Substitutions in a minibinder against an N4 Gp49/Sf6 gene 66 family phage protein

The starting design is a 94-residue minibinder that lays its first helix across a loop and a helix of its target, a phage protein of the N4 Gp49/phage Sf6 gene 66 family. Every structure and binding effect described here is computed rather than measured.

Target sequence: MKTLTKTYLENLIEKSEYIRHENSTLTICVLTLKSGFVVTGESACISPENFDAQIGREIAYNNAFEKLWQLEGYRQKALGQP

Starting design: NKGMNLTPAELAANQEALKNEMQQMYYYLKRDLKETGNEKKARKNFKDIKKETLALLESLGISEDDAYAQRLKAKTARLFAELLEEHEEEKAAQ

In silico complex, binder last:
């Protein structure tokens, strides 16, 4: 079993892809894990005038990445439990 | 306009909007601090985030006592504290 750290979880990711929904503030991050499992995260803002593409990508990535804490935590517990 | 009058579905949708807007405000603060190094401005911007969050709760009809809103506020405060710690560590490494 491995200690859950940000660096450990980052190493589970094979690739990160970003999708902008046309003329909206929606950005979707798609994380493909080395296992082939896929998680997503998204970002949006209420005011289009406040939209920033880099901020949108960072938020979407973080929201997808946060799912990895729970997924890997569960996986390690399930494998370590009798 | 009050949390007590929202249906469960309306409350959930407005809670998601709250999360989105708080994340936007926090990430703009984070980028500004990284670009300028101006800790005093970052602290002022965080105070502004807290004020804007209260206004947003009112506009979305979410009670200040809403458990999800409280968790978002606590998480944002924790993220800001961590951001300041990282900033100080980066300065010490220069």
């Amino acid at each position: 079993m491995k200690t859950l750290t940000k660096t450990y979880l980052e190493n589970l990711i094979e690739k990160s892809e970003y999708i902008r929904h046309e003329n909206s503030t929606l950005t979707i991050c798609v994380l493909t894990l080395k296992s082939g499992f896929v998680v997503t995260g998204e970002s949006a803002c209420i005011s289009p005038e406040n939209f920033d593409a880099q901020i949108g990508r960072e938020i979407a990535y973080n929201n997808a990445f946060e799912k990895l804490w729970q997924l890997e935590g569960y996986r390690q517990k399930a494998l370590g439990q009798p | 306009n009050k949390g007590m009058n929202l249906t469960p579905a309306e409350l959930a949708a407005n809670q998601e909007a709250l999360k989105n807007e708080m994340q936007q405000m926090y990430y703009y603060l984070k980028r500004d601090l990284k670009e300028t190094g101006n800790e005093k401005k970052a602290r002022k911007n965080f105070k502004d985030i807290k004020k804007e969050t209260l206004a947003l709760l009112e506009s979305l009809g979410i009670s200040e006592d809403d458990a999800y809103a409280q968790r978002l506020k606590a998480k944002t405060a924790r993220l800001f504290a961590e951001l300041l710690e990282e900033h100080e560590e980066e300065k010490a490494a220069q």

Binder residues Asn20, Glu21, Gln23, Gln24, Tyr27, Tyr28 and Arg31 form the contact face of helix 1, while Lys75 in helix 3 makes a salt bridge with target Glu66. Each candidate carries substitutions in the template, the best binder so far, and is compared with it. Residues belong to the binder unless assigned to the target.

1. Q: Is changing tyrosine 27 to glutamate, lysine 40 to alanine and serine 59 to leucine favourable or unfavourable for predicted binding? A: Strongly unfavourable. Tyr27 lies against target Ile55, Glu58 and Ile59, where glutamate would offer less nonpolar surface and face a like charge. The other positions, in helix 2, make no steady target contact but may contribute.

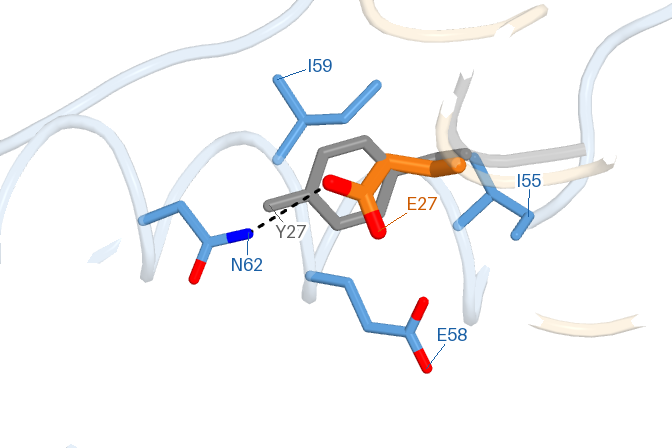
Tyrosine 27 to glutamate beside target Ile55, Glu58 and Ile59, with the old side chain gray, the new one orange and target residues blue. In every panel, a dashed line is a polar contact in that particular model; the text counts only contacts that most of the models share.

2. Q: Does predicted binding survive asparagine 20 to alanine and arginine 31 to valine intact? A: No, it weakens. Asn20 touches target Ala44, and Arg31 forms a salt bridge with target Asp52. Uncharged valine cannot keep that bridge, a plausible cost.

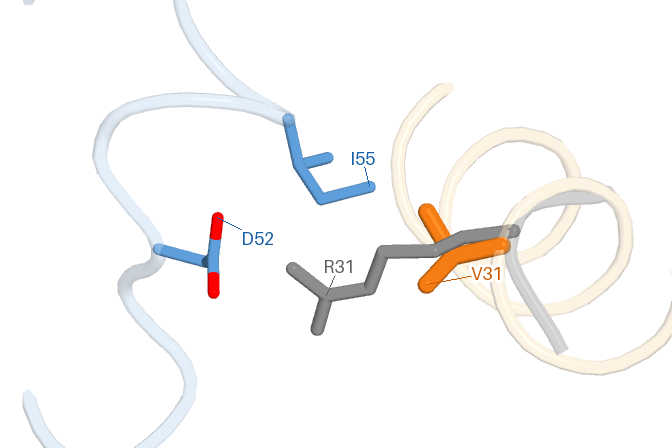
Arginine 31 to valine, overlaid on the template's pose, near target Asp52 and Ile55.

3. Q: Are glutamine 23 to methionine and glutamine 24 to valine tolerated without loss of predicted affinity? A: No, much is lost. Gln23 hydrogen-bonds to target Asn63, and Gln24 to the backbone of target Ala44. Nonpolar replacements probably forfeit both links.

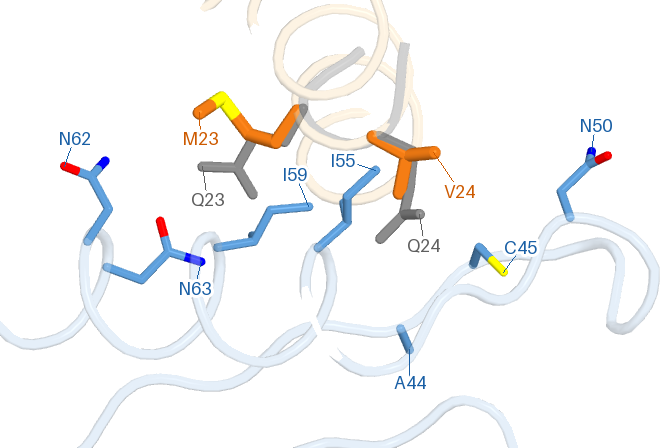
Glutamine 23 to methionine and glutamine 24 to valine near target Ala44, Ile59 and Asn63.

4. Q: Is changing glutamate 21 to valine, tyrosine 27 to arginine and tyrosine 28 to tryptophan favourable or unfavourable for modelled binding? A: Very unfavourable. Glu21 and Tyr28 hydrogen-bond to the target backbone at Ile46 and Asn50 respectively. Their replacements lack the carboxylate and hydroxyl, and arginine may cover the target's isoleucines less well than Tyr27.

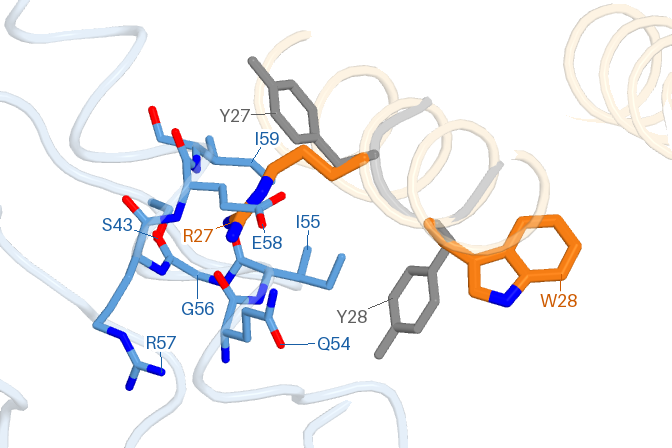
Tyrosine 27 to arginine and tyrosine 28 to tryptophan, overlaid on the template's pose, near target Ile55, Glu58 and Ile59.

5. Q: Does computed binding survive glutamine 23 to arginine and arginine 31 to methionine intact? A: No, it weakens sharply. Methionine might preserve Arg31's contact with target Ile55, but not its salt bridge. Arginine may also fit poorly where Gln23 meets target Ile59 and Asn63.

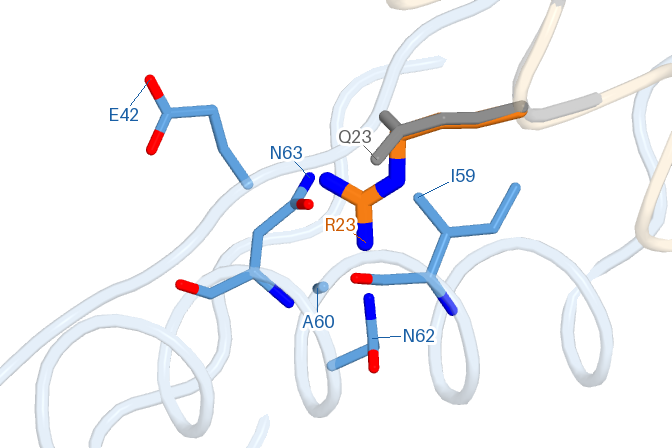
Glutamine 23 to arginine, overlaid on the template's pose, near target Ile59 and Asn63.

6. Q: Are glutamate 21 to aspartate and tyrosine 27 to methionine tolerated without loss of expected affinity? A: No, it falls steeply. Aspartate keeps the charge but may fall short of the backbone of target Ile46, while methionine gives up the ring that rests on the target helix.

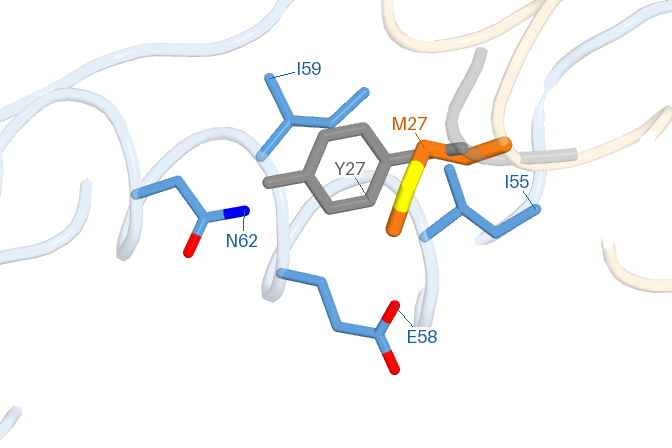
Tyrosine 27 to methionine beside target Ile55, Glu58 and Ile59.

7. Q: Do glutamate 21 to isoleucine and arginine 31 to glycine help or hurt predicted binding? A: They hurt it greatly. Neither side chain can reproduce the polar links to target Ile46 and Asp52, and glycine may loosen helix 1.

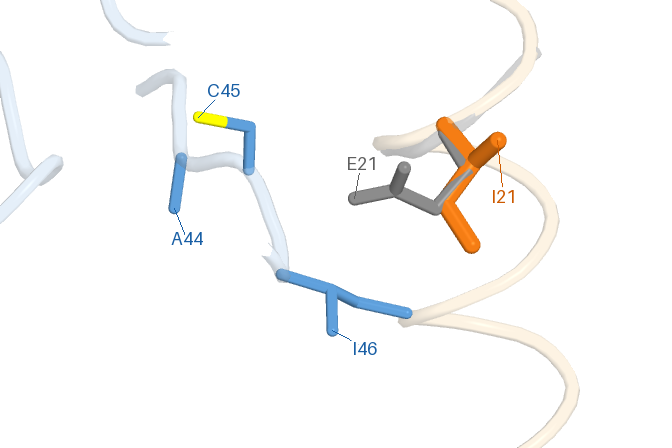
Glutamate 21 to isoleucine, overlaid on the template's pose, near target Cys45 and Ile46.

8. Q: Does modelled binding survive glutamate 21 to leucine and arginine 31 to glutamine intact? A: No, it is far weaker. Leucine could touch target Ile46 but cannot hydrogen-bond to it, and glutamine, although polar, has no charge to pair with target Asp52.

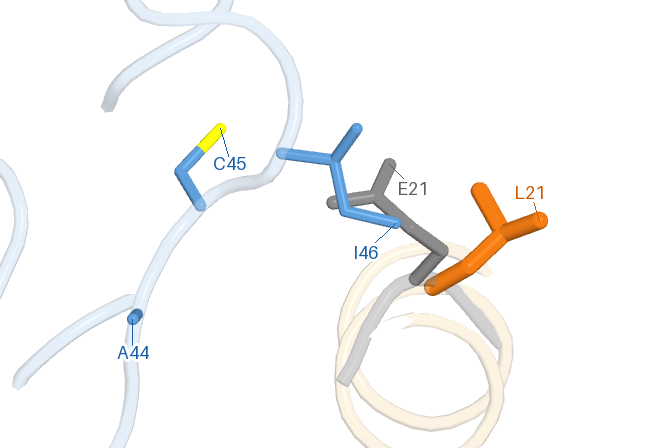
Glutamate 21 to leucine beside target Ala44, Cys45 and Ile46.

9. Q: Are glutamate 21 to asparagine and leucine 56 to asparagine tolerated without loss of computed affinity? A: No, the loss is large. The shorter Asn21 may miss the backbone of target Ile46. Leu56, in helix 2, has no steady target contact, so any effect there is presumably indirect.

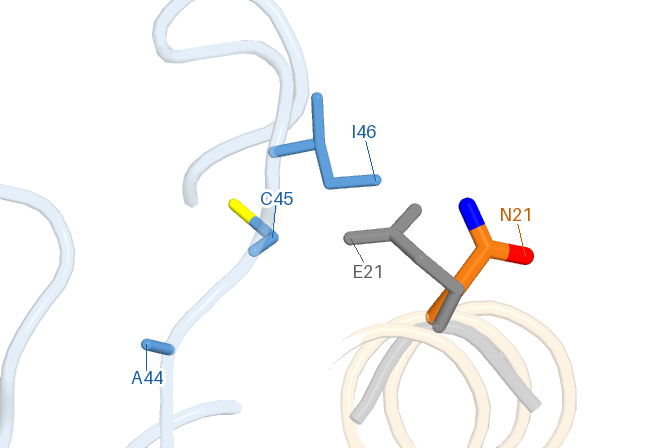
Glutamate 21 to asparagine, overlaid on the template's pose, near target Cys45 and Ile46.

10. Q: Is changing asparagine 20 to valine and tyrosine 28 to isoleucine favourable or unfavourable for predicted binding? A: Highly unfavourable. Tyr28 spans target Asn50, Asp52 and Ile55, and isoleucine lacks its reach and hydroxyl. Valine beside target Ala44 may add to the cost.

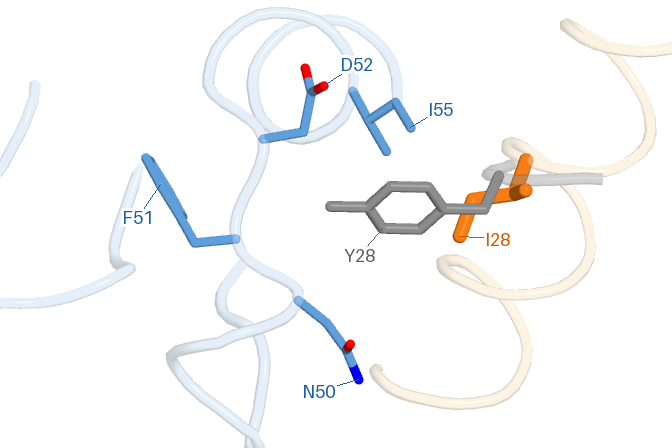
Tyrosine 28 to isoleucine near target Asn50, Asp52 and Ile55.

11. Q: Is binding expected to survive glutamate 21 to leucine and arginine 31 to histidine intact? A: No, it weakens greatly. Leucine again cannot bond to target Ile46, and histidine, shorter than arginine and mostly neutral, is probably a poor partner for target Asp52.

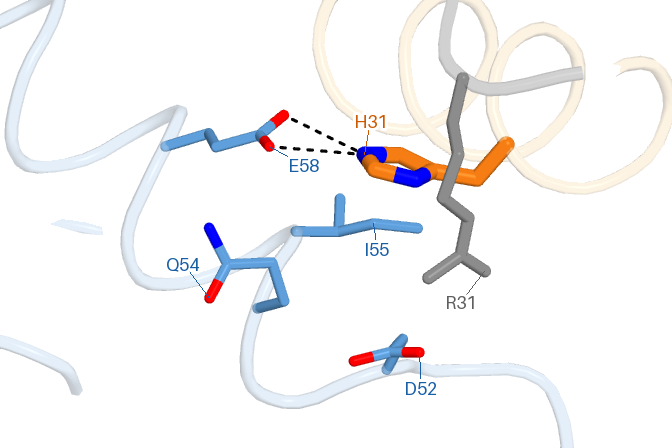
Arginine 31 to histidine near target Asp52 and Ile55.

12. Q: Are glutamate 21 to leucine, glutamine 24 to leucine and tyrosine 28 to isoleucine tolerated without loss of predicted affinity? A: No, it drops heavily. Each original side chain hydrogen-bonds to the target backbone, and nonpolar surface alone apparently cannot compensate.

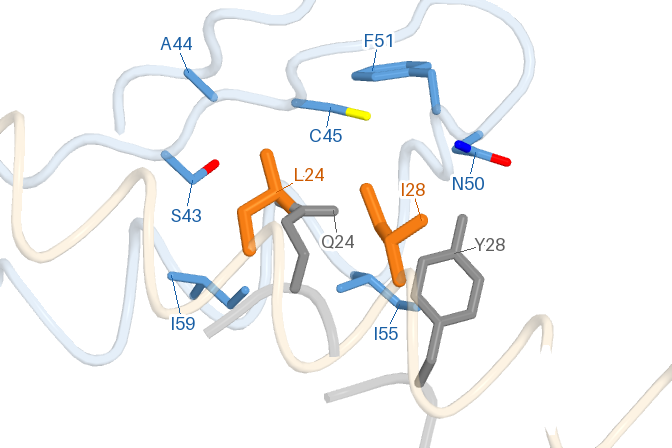
Glutamine 24 to leucine and tyrosine 28 to isoleucine near target Ala44, Asn50 and Ile55.

13. Q: Do asparagine 20 to leucine, glutamate 21 to aspartate and tyrosine 27 to methionine help or hurt computed binding? A: They hurt it severely. This repeats candidate 6 with leucine added at the position facing target Ala44, which brings no evident rescue.

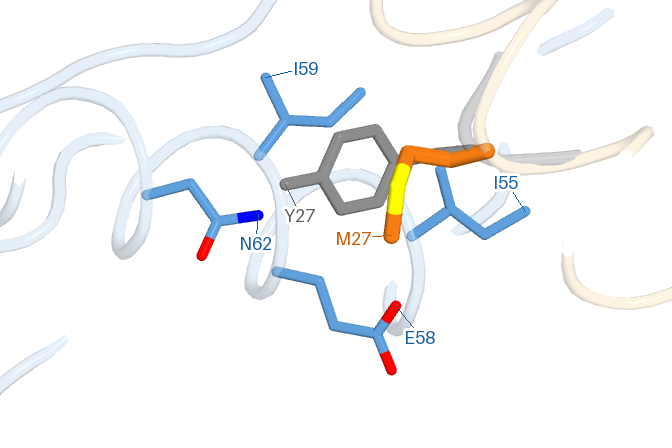
Tyrosine 27 to methionine near target Ile55, Ile59 and Asn62.

14. Q: Does predicted binding survive glutamate 21 to glycine, glutamine 24 to glutamate and tyrosine 28 to phenylalanine intact? A: No, it is much weaker. Glu24 and Phe28 keep similar shapes but lose the likely hydrogen-bond donors to target Ala44 and Asn50. Removing the Glu21 side chain could matter just as much.

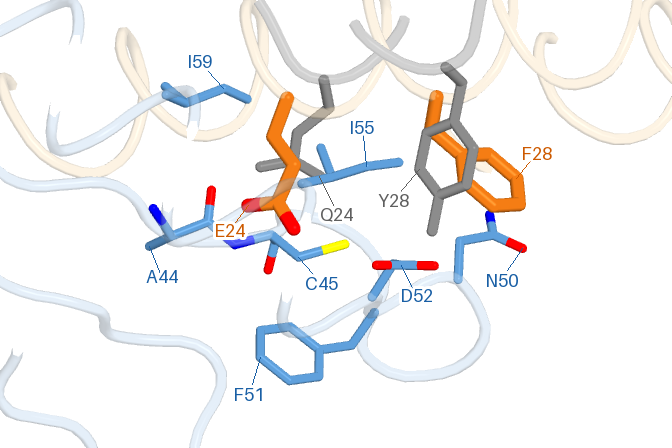
Glutamine 24 to glutamate and tyrosine 28 to phenylalanine near target Ala44, Asn50 and Asp52.

15. Q: Are glutamine 23 to methionine, glutamine 24 to proline and arginine 31 to alanine tolerated without loss of modelled affinity? A: No, much is lost. The polar links to target Asn63, Ala44 and Asp52 probably all go, and proline may distort helix 1.

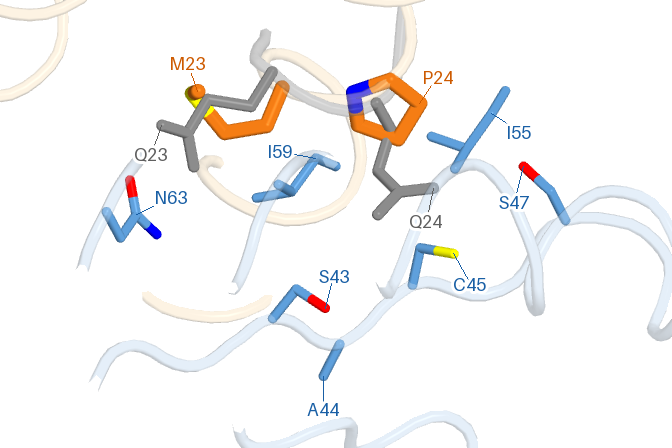
Glutamine 23 to methionine and glutamine 24 to proline near target Ala44, Ile59 and Asn63.

16. Q: Is changing asparagine 1 to serine, glutamine 24 to asparagine and serine 59 to lysine favourable or unfavourable for predicted binding? A: Strongly favourable. Asn24 keeps the backbone bond to target Ala44 and the contact with target Ile59, but leaves target Cys45. Positions 1, in a loop, and 59, in helix 2, make no steady target contact before or after, so the contacts do not explain the gain. This candidate replaces the starting design as the template.

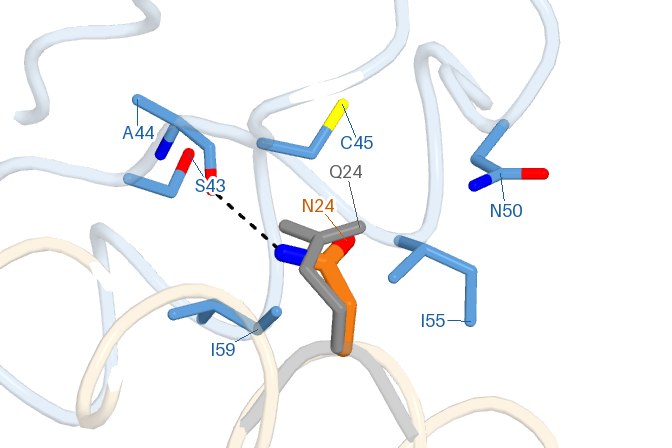
Glutamine 24 to asparagine near target Ala44, Cys45 and Ile59.

17. Q: Does computed binding survive alanine 17 to arginine, glutamine 23 to tyrosine and tyrosine 27 to glutamate intact? A: No, it weakens sharply, and the template stays. Ala17 in helix 1 touches target Ile46 in this template, where arginine may be too bulky. Tyr23 may lose the bond to target Asn63, and Glu27 may be repelled by target Glu58.

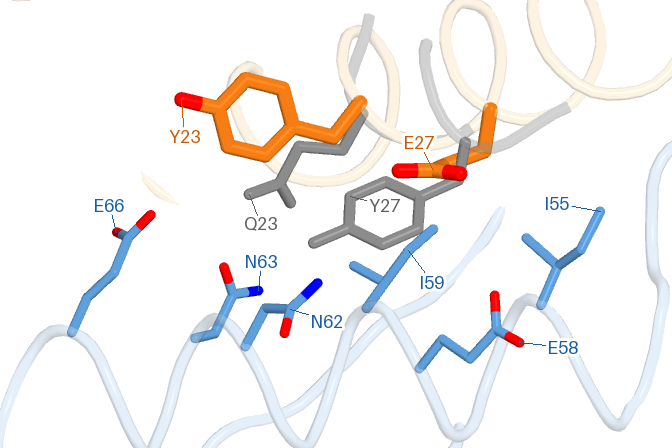
Glutamine 23 to tyrosine and tyrosine 27 to glutamate near target Glu58, Ile59 and Asn63.

18. Q: Are glutamate 16 to asparagine and asparagine 24 to tyrosine tolerated without loss of predicted affinity? A: Yes, and it even improves greatly. Tyr24 nestles among target Ala44, Cys45, Phe51, Ile55, Gly56 and Ile59, hydrogen-bonding to the target backbone at Asp52 instead of Ala44. In helix 1, Asn16 bonds to target Glu42, whereas Glu16 has no steady contact. Either substitution may drive the gain, which comes although Tyr28 no longer touches target Asp52. Both are kept.

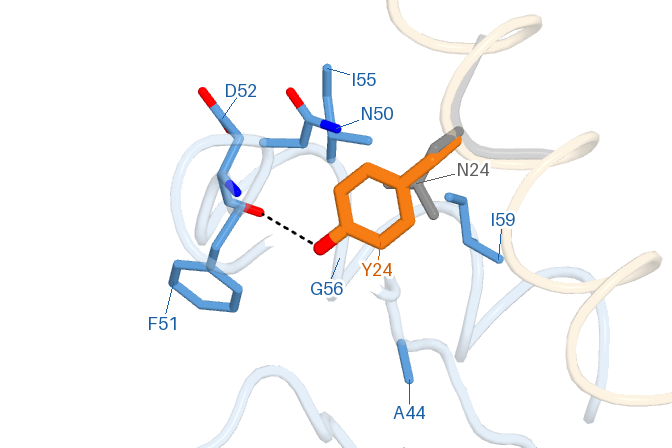
Asparagine 24 to tyrosine among target Ala44, Phe51, Asp52, Ile55, Gly56 and Ile59.

Candidate 18 is the best overall and is predicted to bind far better than the starting design, from which it differs by Ser1, Asn16, Tyr24 and Lys59.

Final design: SKGMNLTPAELAANQNALKNEMQYMYYYLKRDLKETGNEKKARKNFKDIKKETLALLEKLGISEDDAYAQRLKAKTARLFAELLEEHEEEKAAQ

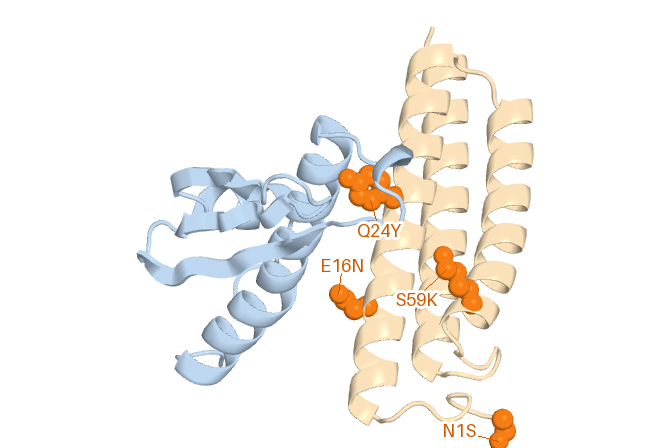
The final complex, with the target pale blue, the binder pale orange and side chains that differ from the start as orange spheres.

What does this target want? The answer is inferred, since every candidate combines substitutions and none of the rejected ones can be placed reliably on the target. The predictions favour a helix that covers target Ile55 and Ile59 while hydrogen-bonding to the nearby backbone. At position 24 they favour a hydrogen-bond donor, especially tyrosine, which also fills the space between the target's loop and helix. Around it they favour Glu21 and Tyr28 for backbone bonds, an aromatic ring at 27, arginine at 31 for target Asp52, and neutral amides at 16, 20 and 23. They disfavour combinations that trade these polar links for nonpolar side chains, shorten Glu21, put a charge at 27, or bring glycine or proline into the contact helix.